Side-chain replacements in a minibinder against a DUF6527 family protein

The target was a DUF6527 family protein from Gammaproteobacteria, possibly a single domain of it, with the sequence: MIWLARIWAAIRKVVSRWFETELRTYRVEGDTLPKYIHSNHLIHLVDDGESWSAAFMCPCGCGDVLEVALIKNARQSWTLSVDAENRPTLHPSIWRTTGCRSHFWIRKGHIHWCGKTG

The starting binder was a helical miniprotein of 71 residues: GIKNPPTEEDVYRLLKEDPRGGLKLLKFVLKQMARETKDPEEKRALEAAIKVVKFFEKNYEDELIELFKAQ

Here is the predicted structure of the unmutated complex.
Amino acid sequence: MIWLARIWAAIRKVVSRWFETELRTYRVEGDTLPKYIHSNHLIHLVDDGESWSAAFMCPCGCGDVLEVALIKNARQSWTLSVDAENRPTLHPSIWRTTGCRSHFWIRKGHIHWCGKTG
Amino acid sequence: GIKNPPTEEDVYRLLKEDPRGGLKLLKFVLKQMARETKDPEEKRALEAAIKVVKFFEKNYEDELIELFKAQ
Repeated sequence: MIWLARIWAAIRKVVSRWFETELRTYRVEGDTLPKYIHSNHLIHLVDDGESWSAAFMCPCGCGDVLEVALIKNARQSWTLSVDAENRPTLHPSIWRTTGCRSHFWIRKGHIHWCGKTG
Repeated sequence: GIKNPPTEEDVYRLLKEDPRGGLKLLKFVLKQMARETKDPEEKRALEAAIKVVKFFEKNYEDELIELFKAQ
């Protein structure tokens, strides 16, 4: 019954895509995050005309809000690029040392997991 | 926490090299500490420190010029 297995695999693939995080960038002026952050948004805080931070819900589903610095010339800082469809790319990867200990890249709005945590 | 966070040394270095960027980095670090602390007195102190940094950001140009001229 190979075709039934193929149908089942296709259903699982479609259902998994429904729950897959695809991020869009949402620009906010200032240094203060919105009270609520949509799970499909990466908040780009722009302070005094310059990128300051990126914040987003941890893609593992733990409920934590993650925030990284986008400050030019800082050694331990990230870079954010946004494409024409508002999809963010962050460099380098995000590697949590606490909580869920997730390790992932954000590329063109998609999460690319770096294998097992620590 | 996230691996390789900004350090105190990173803040001091940037303040000397790019004072406006250094204040923004300091503000970022203080906000992260305030989010993470479970001590309400520490949280209030950190929030007060953030207000002082924001004051310097708003009124910074003249004070910074004078400060770094004195070095």

The site spanned strands and loops of the target. It included the acidic residues D31, D47, D48, E50 and E67, nonpolar side chains such as W52, V68, A69 and I71, a loop running through N73 to W78, and the segment from I94 to T98. The binder approached it with an N-terminal loop and three helices. No experimental measurements were used, and all structures and binding effects were computational predictions. Each step started from the best design so far, called the working design, and every replacement was made in the binder.

The first step was K54F, in helix 3, where the lysine formed a salt bridge with target D31. The takeaway was that predicted binding deteriorated. The phenylalanine only grazed D31, and binder E61 came near the like-charged target D48. An uncharged ring cannot pair with a carboxylate as lysine does, which probably explained the loss. The lysine was retained.

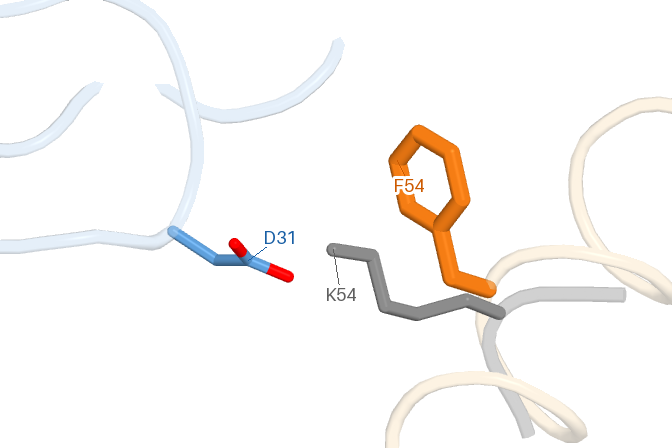
K54F beside target D31, with the old side chain in gray, the new one in orange and target residues in blue. The close-ups each come from a single predicted structure, whose polar contacts are dashed; some don't hold up in repeat predictions, and the text doesn't count them.

The second step combined R13Q and K27R. In helix 1, R13 hydrogen-bonded to the backbone of target N73 and lay against the like-charged R75. In helix 2, K27 formed salt bridges with target D31 and D47 and rested against D31 and W52. With both replacements, binding held steady in the model. Q13 made no lasting contact, while R27 kept the salt bridges and the contact with W52. Nearby, binder K24 exchanged target D47 for E50. Preserving the charge at position 27 may have made the pair tolerable, but neither replacement was adopted.

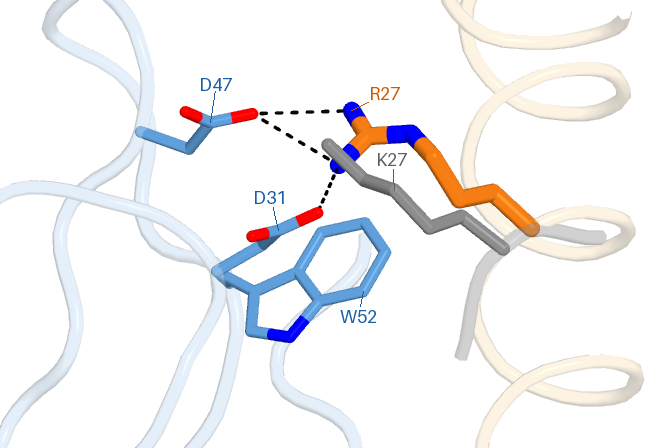
K27R with target D31, D47 and W52.

Next came K54R, again replacing the lysine paired with target D31. Under this variant, interaction with the target was predicted to be favoured. The arginine kept the salt bridge, and binder K31 moved its own from target D31 to E67. Arginine's longer reach and broad guanidinium group may have served D31 better, leaving K31 free to pair elsewhere. K54R entered the working design.

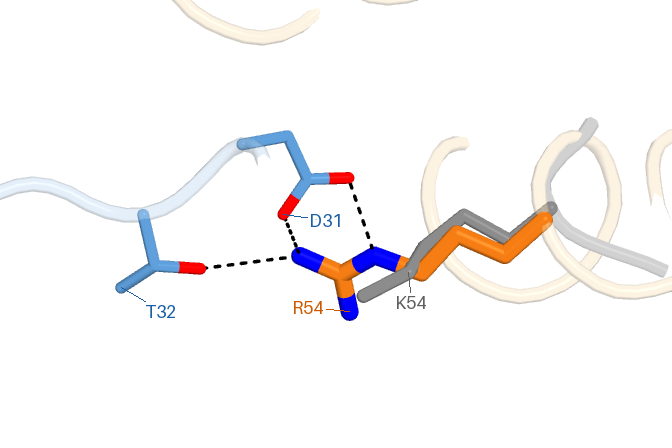
K54R with target D31 and T32.

In the fourth step, D18P replaced an aspartate in the loop between helices 1 and 2 that hydrogen-bonded to target N73. Compared with the working design, its predicted binding was judged far worse. The variant could not be placed reliably on the target. Proline lacks the aspartate's hydrogen-bonding group and restricts the backbone, so it may have both removed the link to N73 and distorted the turn. D18 stayed.

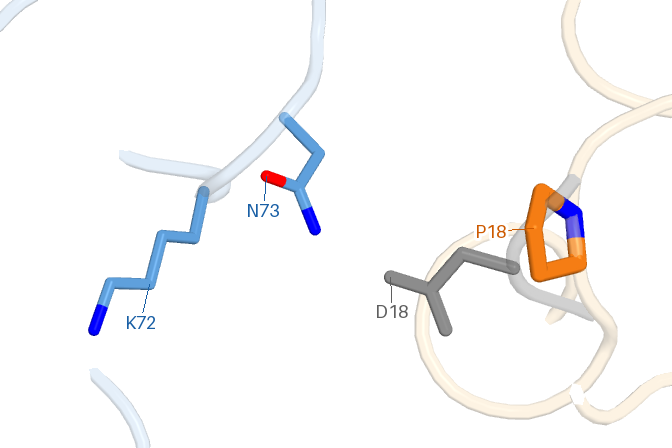
D18P superimposed on the earlier design's pose, with target K72 and N73.

The fifth step paired L14F with R54E. L14, in helix 1, lay against target N73 and A74, and R54 held the salt bridge to target D31. Predicted binding deteriorated sharply, and no dependable bound arrangement emerged. A glutamate would be expected to repel D31, and a phenylalanine might crowd the loop around N73. The two effects could not be separated, and both replacements were discarded.

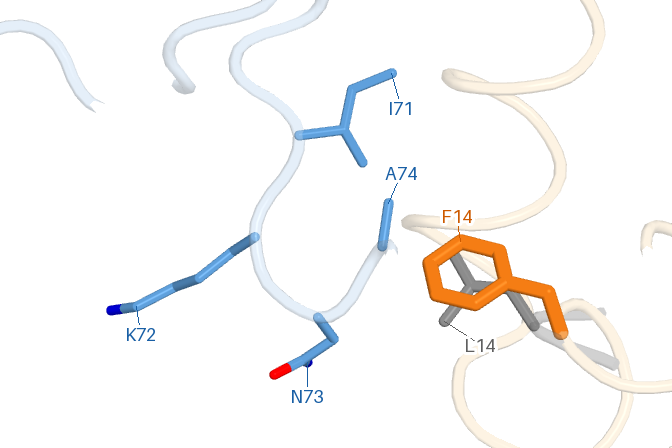
L14F superimposed on the earlier design's pose, with target I71, K72, N73 and A74.

The sixth step, G21R, added a side chain early in helix 2, where the glycine had only brushed target I71. Binding to the target rose, according to the model. The arginine formed a salt bridge with target E50 and lay along K72, despite their shared charge. Binder D10 and R13 also picked up contacts with target R75 and N73, respectively. Reaching an additional carboxylate apparently outweighed the nearby positive charge, and arginine also suits a helix better than glycine does. G21R was carried forward.

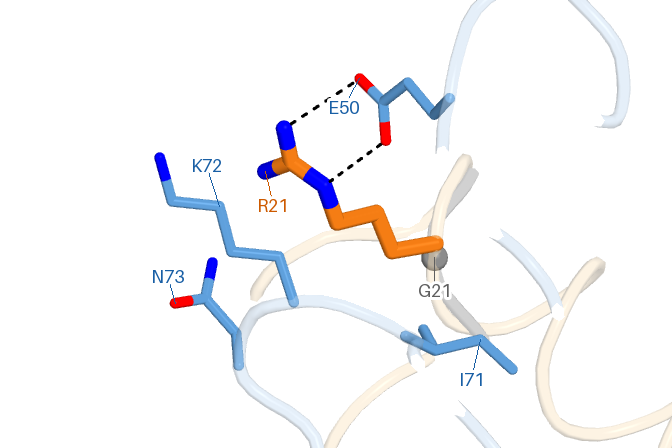
G21R with target E50, I71, K72 and N73.

In the seventh step, I2M changed an N-terminal loop residue that nestled against target W78 and I94. Interaction with the target was predicted to be essentially unaffected. The methionine kept I94 but traded W78 for L66 and V68. One set of nonpolar contacts seemed to substitute for another, and the isoleucine remained.

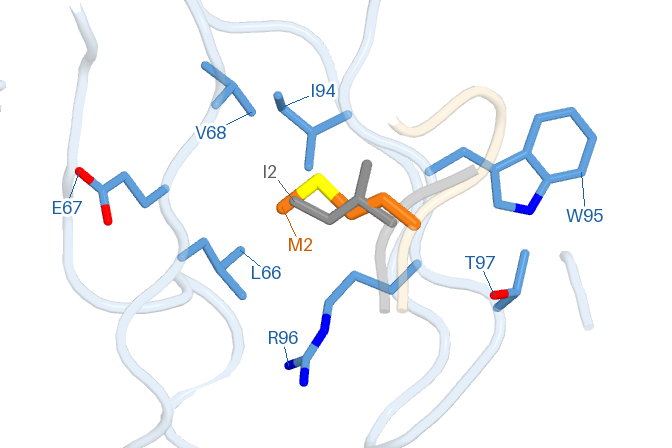
I2M with target L66, V68, I94 and neighbouring residues.

The eighth step was E61T, at a helix 3 position with no consistent target contact. Its computed binding was judged equivalent to that of the working design. The threonine likewise stayed clear of the target, which probably explained the indifference, although binder K24 and K31 lost some packing. E61 was kept.

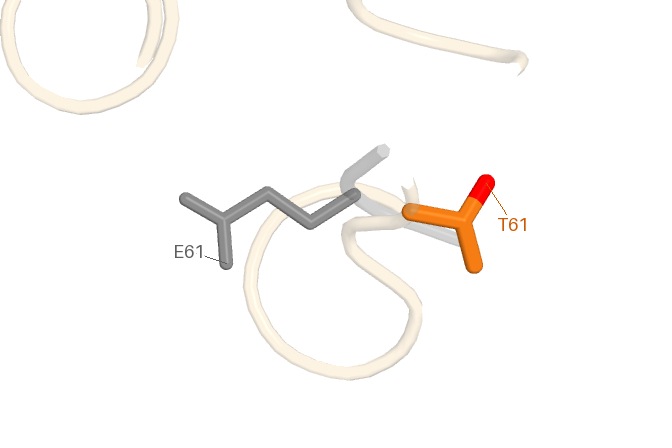
E61T with the earlier binder superimposed on the variant's pose and no target residue near enough to be drawn.

The ninth step, L25R, replaced a helix 2 leucine seated against target I71 and A74. The takeaway was a large deterioration in predicted binding, with no credible placement of the binder. The leucine had covered a nonpolar patch, where a long, charged side chain would probably be hard to fit and costly to strip of water. The working design kept L25.

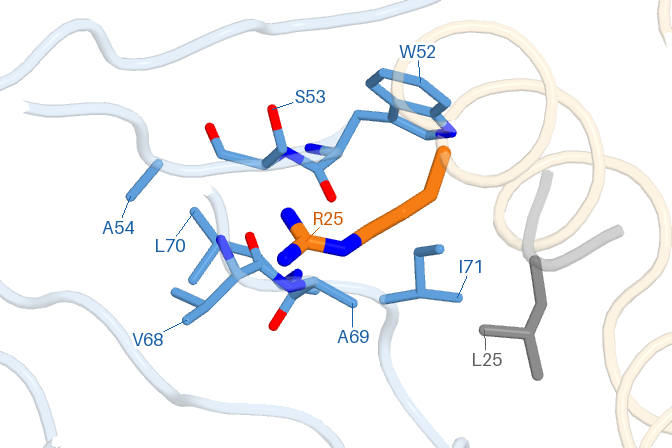
L25R superimposed on the earlier design's pose, with target W52, V68, A69, I71 and neighbouring residues.

The tenth step made F28I and K31D together in helix 2. F28 lay across target W52, S53, E67, V68 and A69. Binder K31 hydrogen-bonded to the backbone of target D31, leaned on W52 and E67, and formed a salt bridge with E67. When the pair was tried, modelled binding dropped steeply and the binder's position became uncertain. Isoleucine may have been unable to cover the surface spanned by the ring, and aspartate would have brought negative charge between target carboxylates. Either could have been responsible, and neither was kept.

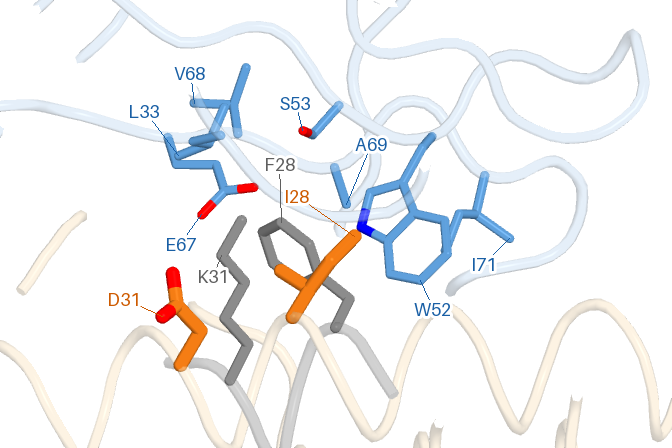
F28I and K31D with target L33, W52, S53, E67, V68, A69 and I71.

The eleventh step combined L14R, at the leucine against target N73 and A74, with R54M, at the arginine paired with target D31. Under this variant, interaction was predicted to be strongly disfavoured, and no trustworthy complex was obtained. Methionine could not maintain the salt bridge, while arginine at position 14 would have put bulk and positive charge near target K72 and R75. The share of each was unresolved, and the working design was unchanged.

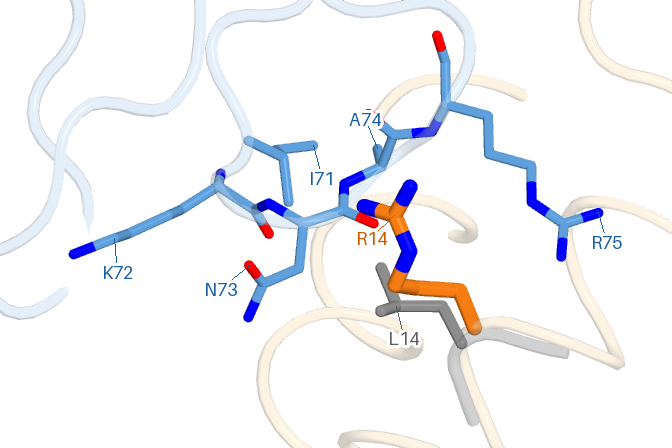
L14R superimposed on the earlier design's pose, with the target loop from I71 to R75.

The twelfth step reversed two charges with D10K and K24E. D10, in helix 1, touched target R75 and hydrogen-bonded to its backbone. K24, in helix 2, lay against target D47, D48, W52 and I71, with a salt bridge to D47 and a backbone hydrogen bond to W52. Predicted binding was judged far worse than for the working design, and the variant had no well-defined binding mode. Each new residue would have faced a like charge, K10 at R75 and E24 at D47 and D48, so repulsion at either site was plausible. Both were rejected.

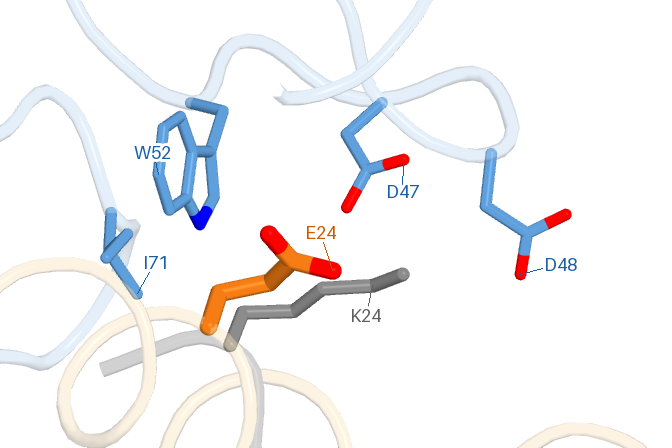
K24E superimposed on the earlier design's pose, with target D47, D48, W52 and I71.

The thirteenth step, K24S, changed only that lysine beside target D47 and W52. Here predicted binding held steady. The serine lost the salt bridge and packing but kept the backbone hydrogen bond to W52 and added a further hydrogen bond to it. Positive charge therefore seemed dispensable here, at least when another polar contact took its place. With no gain, K24 was retained.

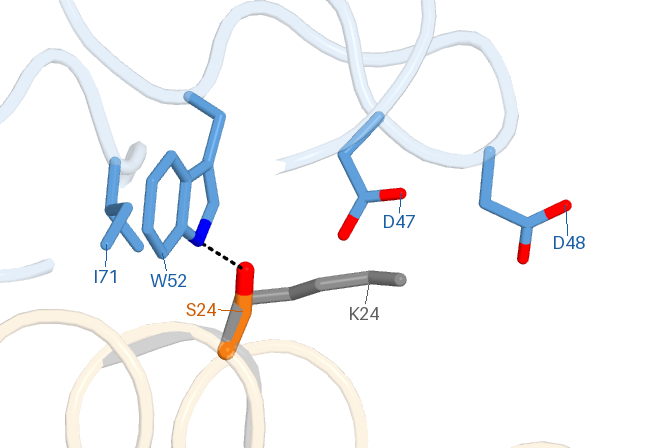
K24S with target D47, D48, W52 and I71.

The fourteenth step joined P5Q and R35L. P5, in the N-terminal loop, made only glancing contact with target Q76. R35, in helix 2, formed a salt bridge with target E67 and a hydrogen bond to the backbone of V65. With this pair, binding to the target rose in the model. Q5 hydrogen-bonded to the E67 backbone and rested on W78, whereas L35 had no persistent contact. Binder I2 and P6 also gained packing against target L66 and A69, respectively. The N-terminal loop may have settled more closely, although neither replacement could be credited alone. Both entered the working design.

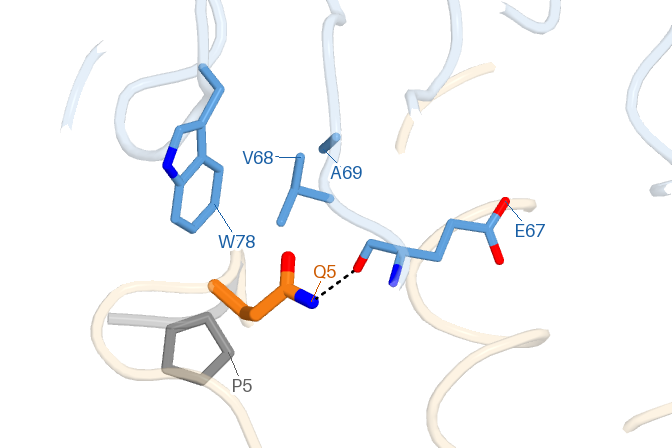
P5Q with target E67, V68, A69 and W78.

The fifteenth step made R54M by itself. The arginine now hydrogen-bonded to target T32 as well as pairing with D31. Interaction with the target was predicted to be disfavoured. The methionine scarcely reached D31, and a new salt bridge between binder R20 and target D48 did not compensate. Together with K54F, this suggested a need for positive charge at position 54. The loss was milder than in the eleventh step, implicating L14R there, although the working design had since changed. R54 stayed.

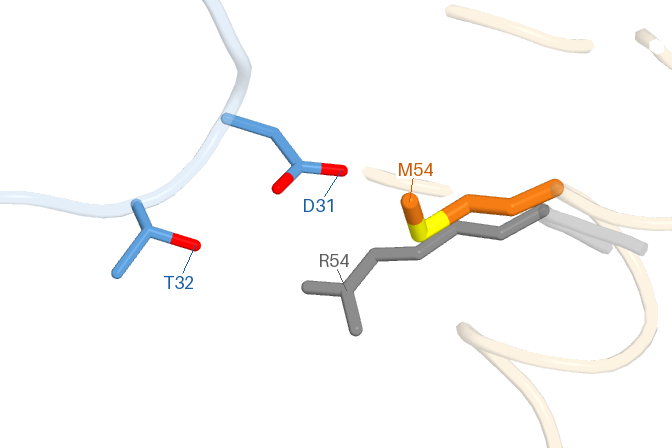
R54M with target D31 and T32.

The sixteenth step was R20K, at a helix 2 arginine that only skimmed target D48. Its predicted binding was judged equivalent to the working design's. The lysine formed a salt bridge with D48, but binder K24 lost its own bridge to that residue. The carboxylate appeared simply to have changed partners, and the replacement was not adopted.

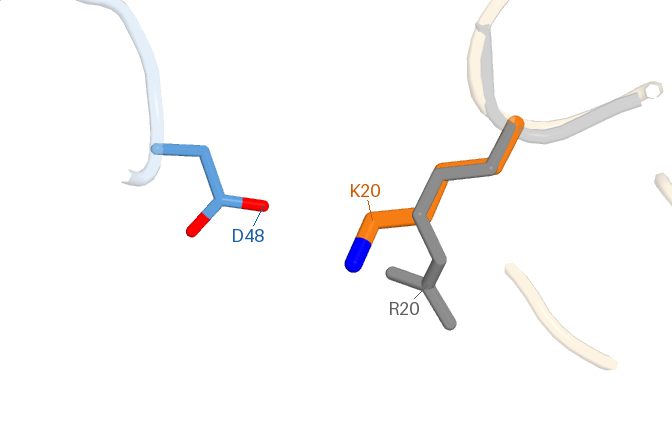
R20K with target D48.

The seventeenth step combined N4Y and R20G. N4, in the N-terminal loop, lightly touched target Q76 and W78, as R20 did target D48. The takeaway was that computed binding stayed about level. The tyrosine lay against target Q76, S77, W78 and P92, and the glycine made no stable contact. Binder P6 and D10 lost their packing on Q76, which may have offset the ring's contribution, as might a glycine within a helix. Neither replacement was carried forward.

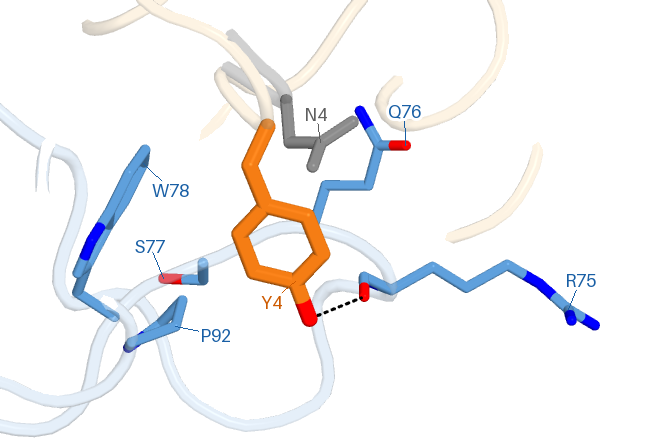
N4Y with target R75, Q76, S77, W78 and P92.

The eighteenth step, Q5S, shortened the glutamine that reached the backbone of target E67 and rested on W78. Binding held steady in the model. The serine lost that hydrogen bond and only brushed Q76 and W78, so the glutamine's contacts were apparently not essential. The gain in the fourteenth step may instead have come from removing the proline or from R35L, which the contacts could not settle. Q5 remained.

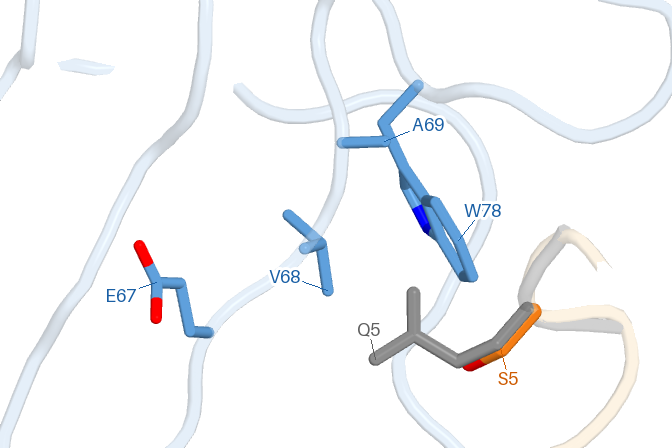
Q5S with target E67, V68, A69 and W78.

In the nineteenth step, K27Y replaced the lysine that formed salt bridges with target D31 and D47. Under this variant, interaction was predicted to be disfavoured. The tyrosine hydrogen-bonded to the side chain and backbone of D31 and lay against D31 and W52, but both salt bridges were gone, as was binder K31's hydrogen bond to the D31 backbone. Since arginine had been tolerated here alongside R13Q, charge probably mattered more than added packing. K27 was kept.

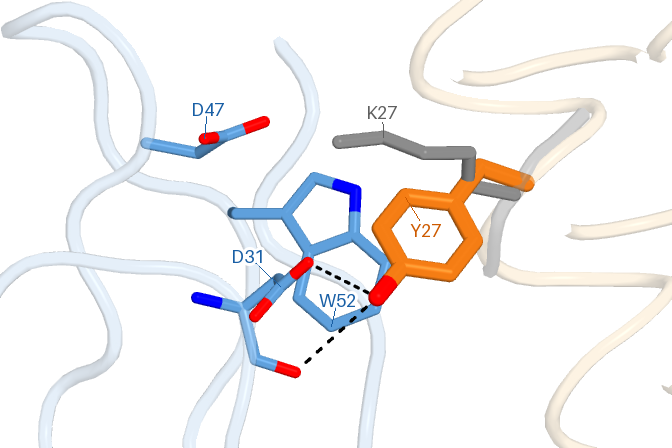
K27Y with target D31, D47 and W52.

The best design overall carried P5Q, G21R, R35L and K54R. Its interface was confidently modelled, and its predicted binding was far better than that of the starting binder. Its sequence was: GIKNQPTEEDVYRLLKEDPRRGLKLLKFVLKQMALETKDPEEKRALEAAIKVVRFFEKNYEDELIELFKAQ

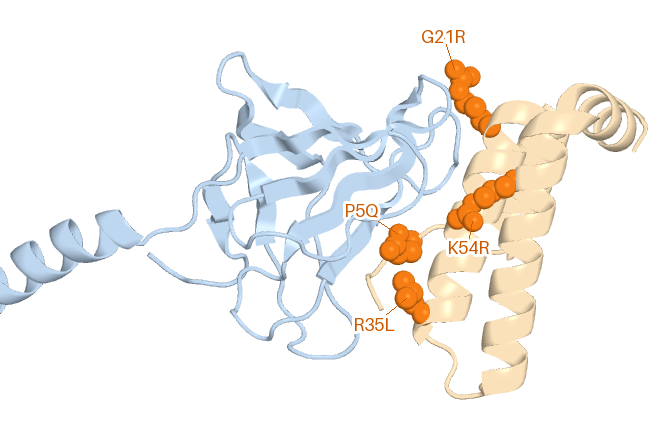
The final complex, with the target in pale blue, the binder in pale orange and the side chains that differ from the start as orange spheres.

Overall, the predictions favoured a binder with a nonpolar centre flanked by positive charges facing the target's carboxylates. The clearest preferences were for arginine at position 54 against target D31, arginine at 21 reaching E50, and lysine or probably arginine at 27 between D31 and D47. At the centre, they favoured leucine at 25 against target I71 and A74, and at the edge D18 beside N73. Binder L14 against N73 and A74, F28 across W52 and the V68 strand, and K31 paired with E67 also appeared worth preserving, although they were only ever replaced in pairs. The N-terminal loop held target W95 and T97 through backbone hydrogen bonds and accepted either isoleucine or methionine at position 2. Positions 4, 5, 13, 20, 24 and 61 tolerated the neutral or conservative changes that left predicted binding level, and the salt bridge at 35 could be given up alongside P5Q. The predictions argued against uncharged residues at 27 or 54, arginine at 25, proline at 18 and, less directly, bulkier residues at 14 or acidic residues facing the target's acidic patch.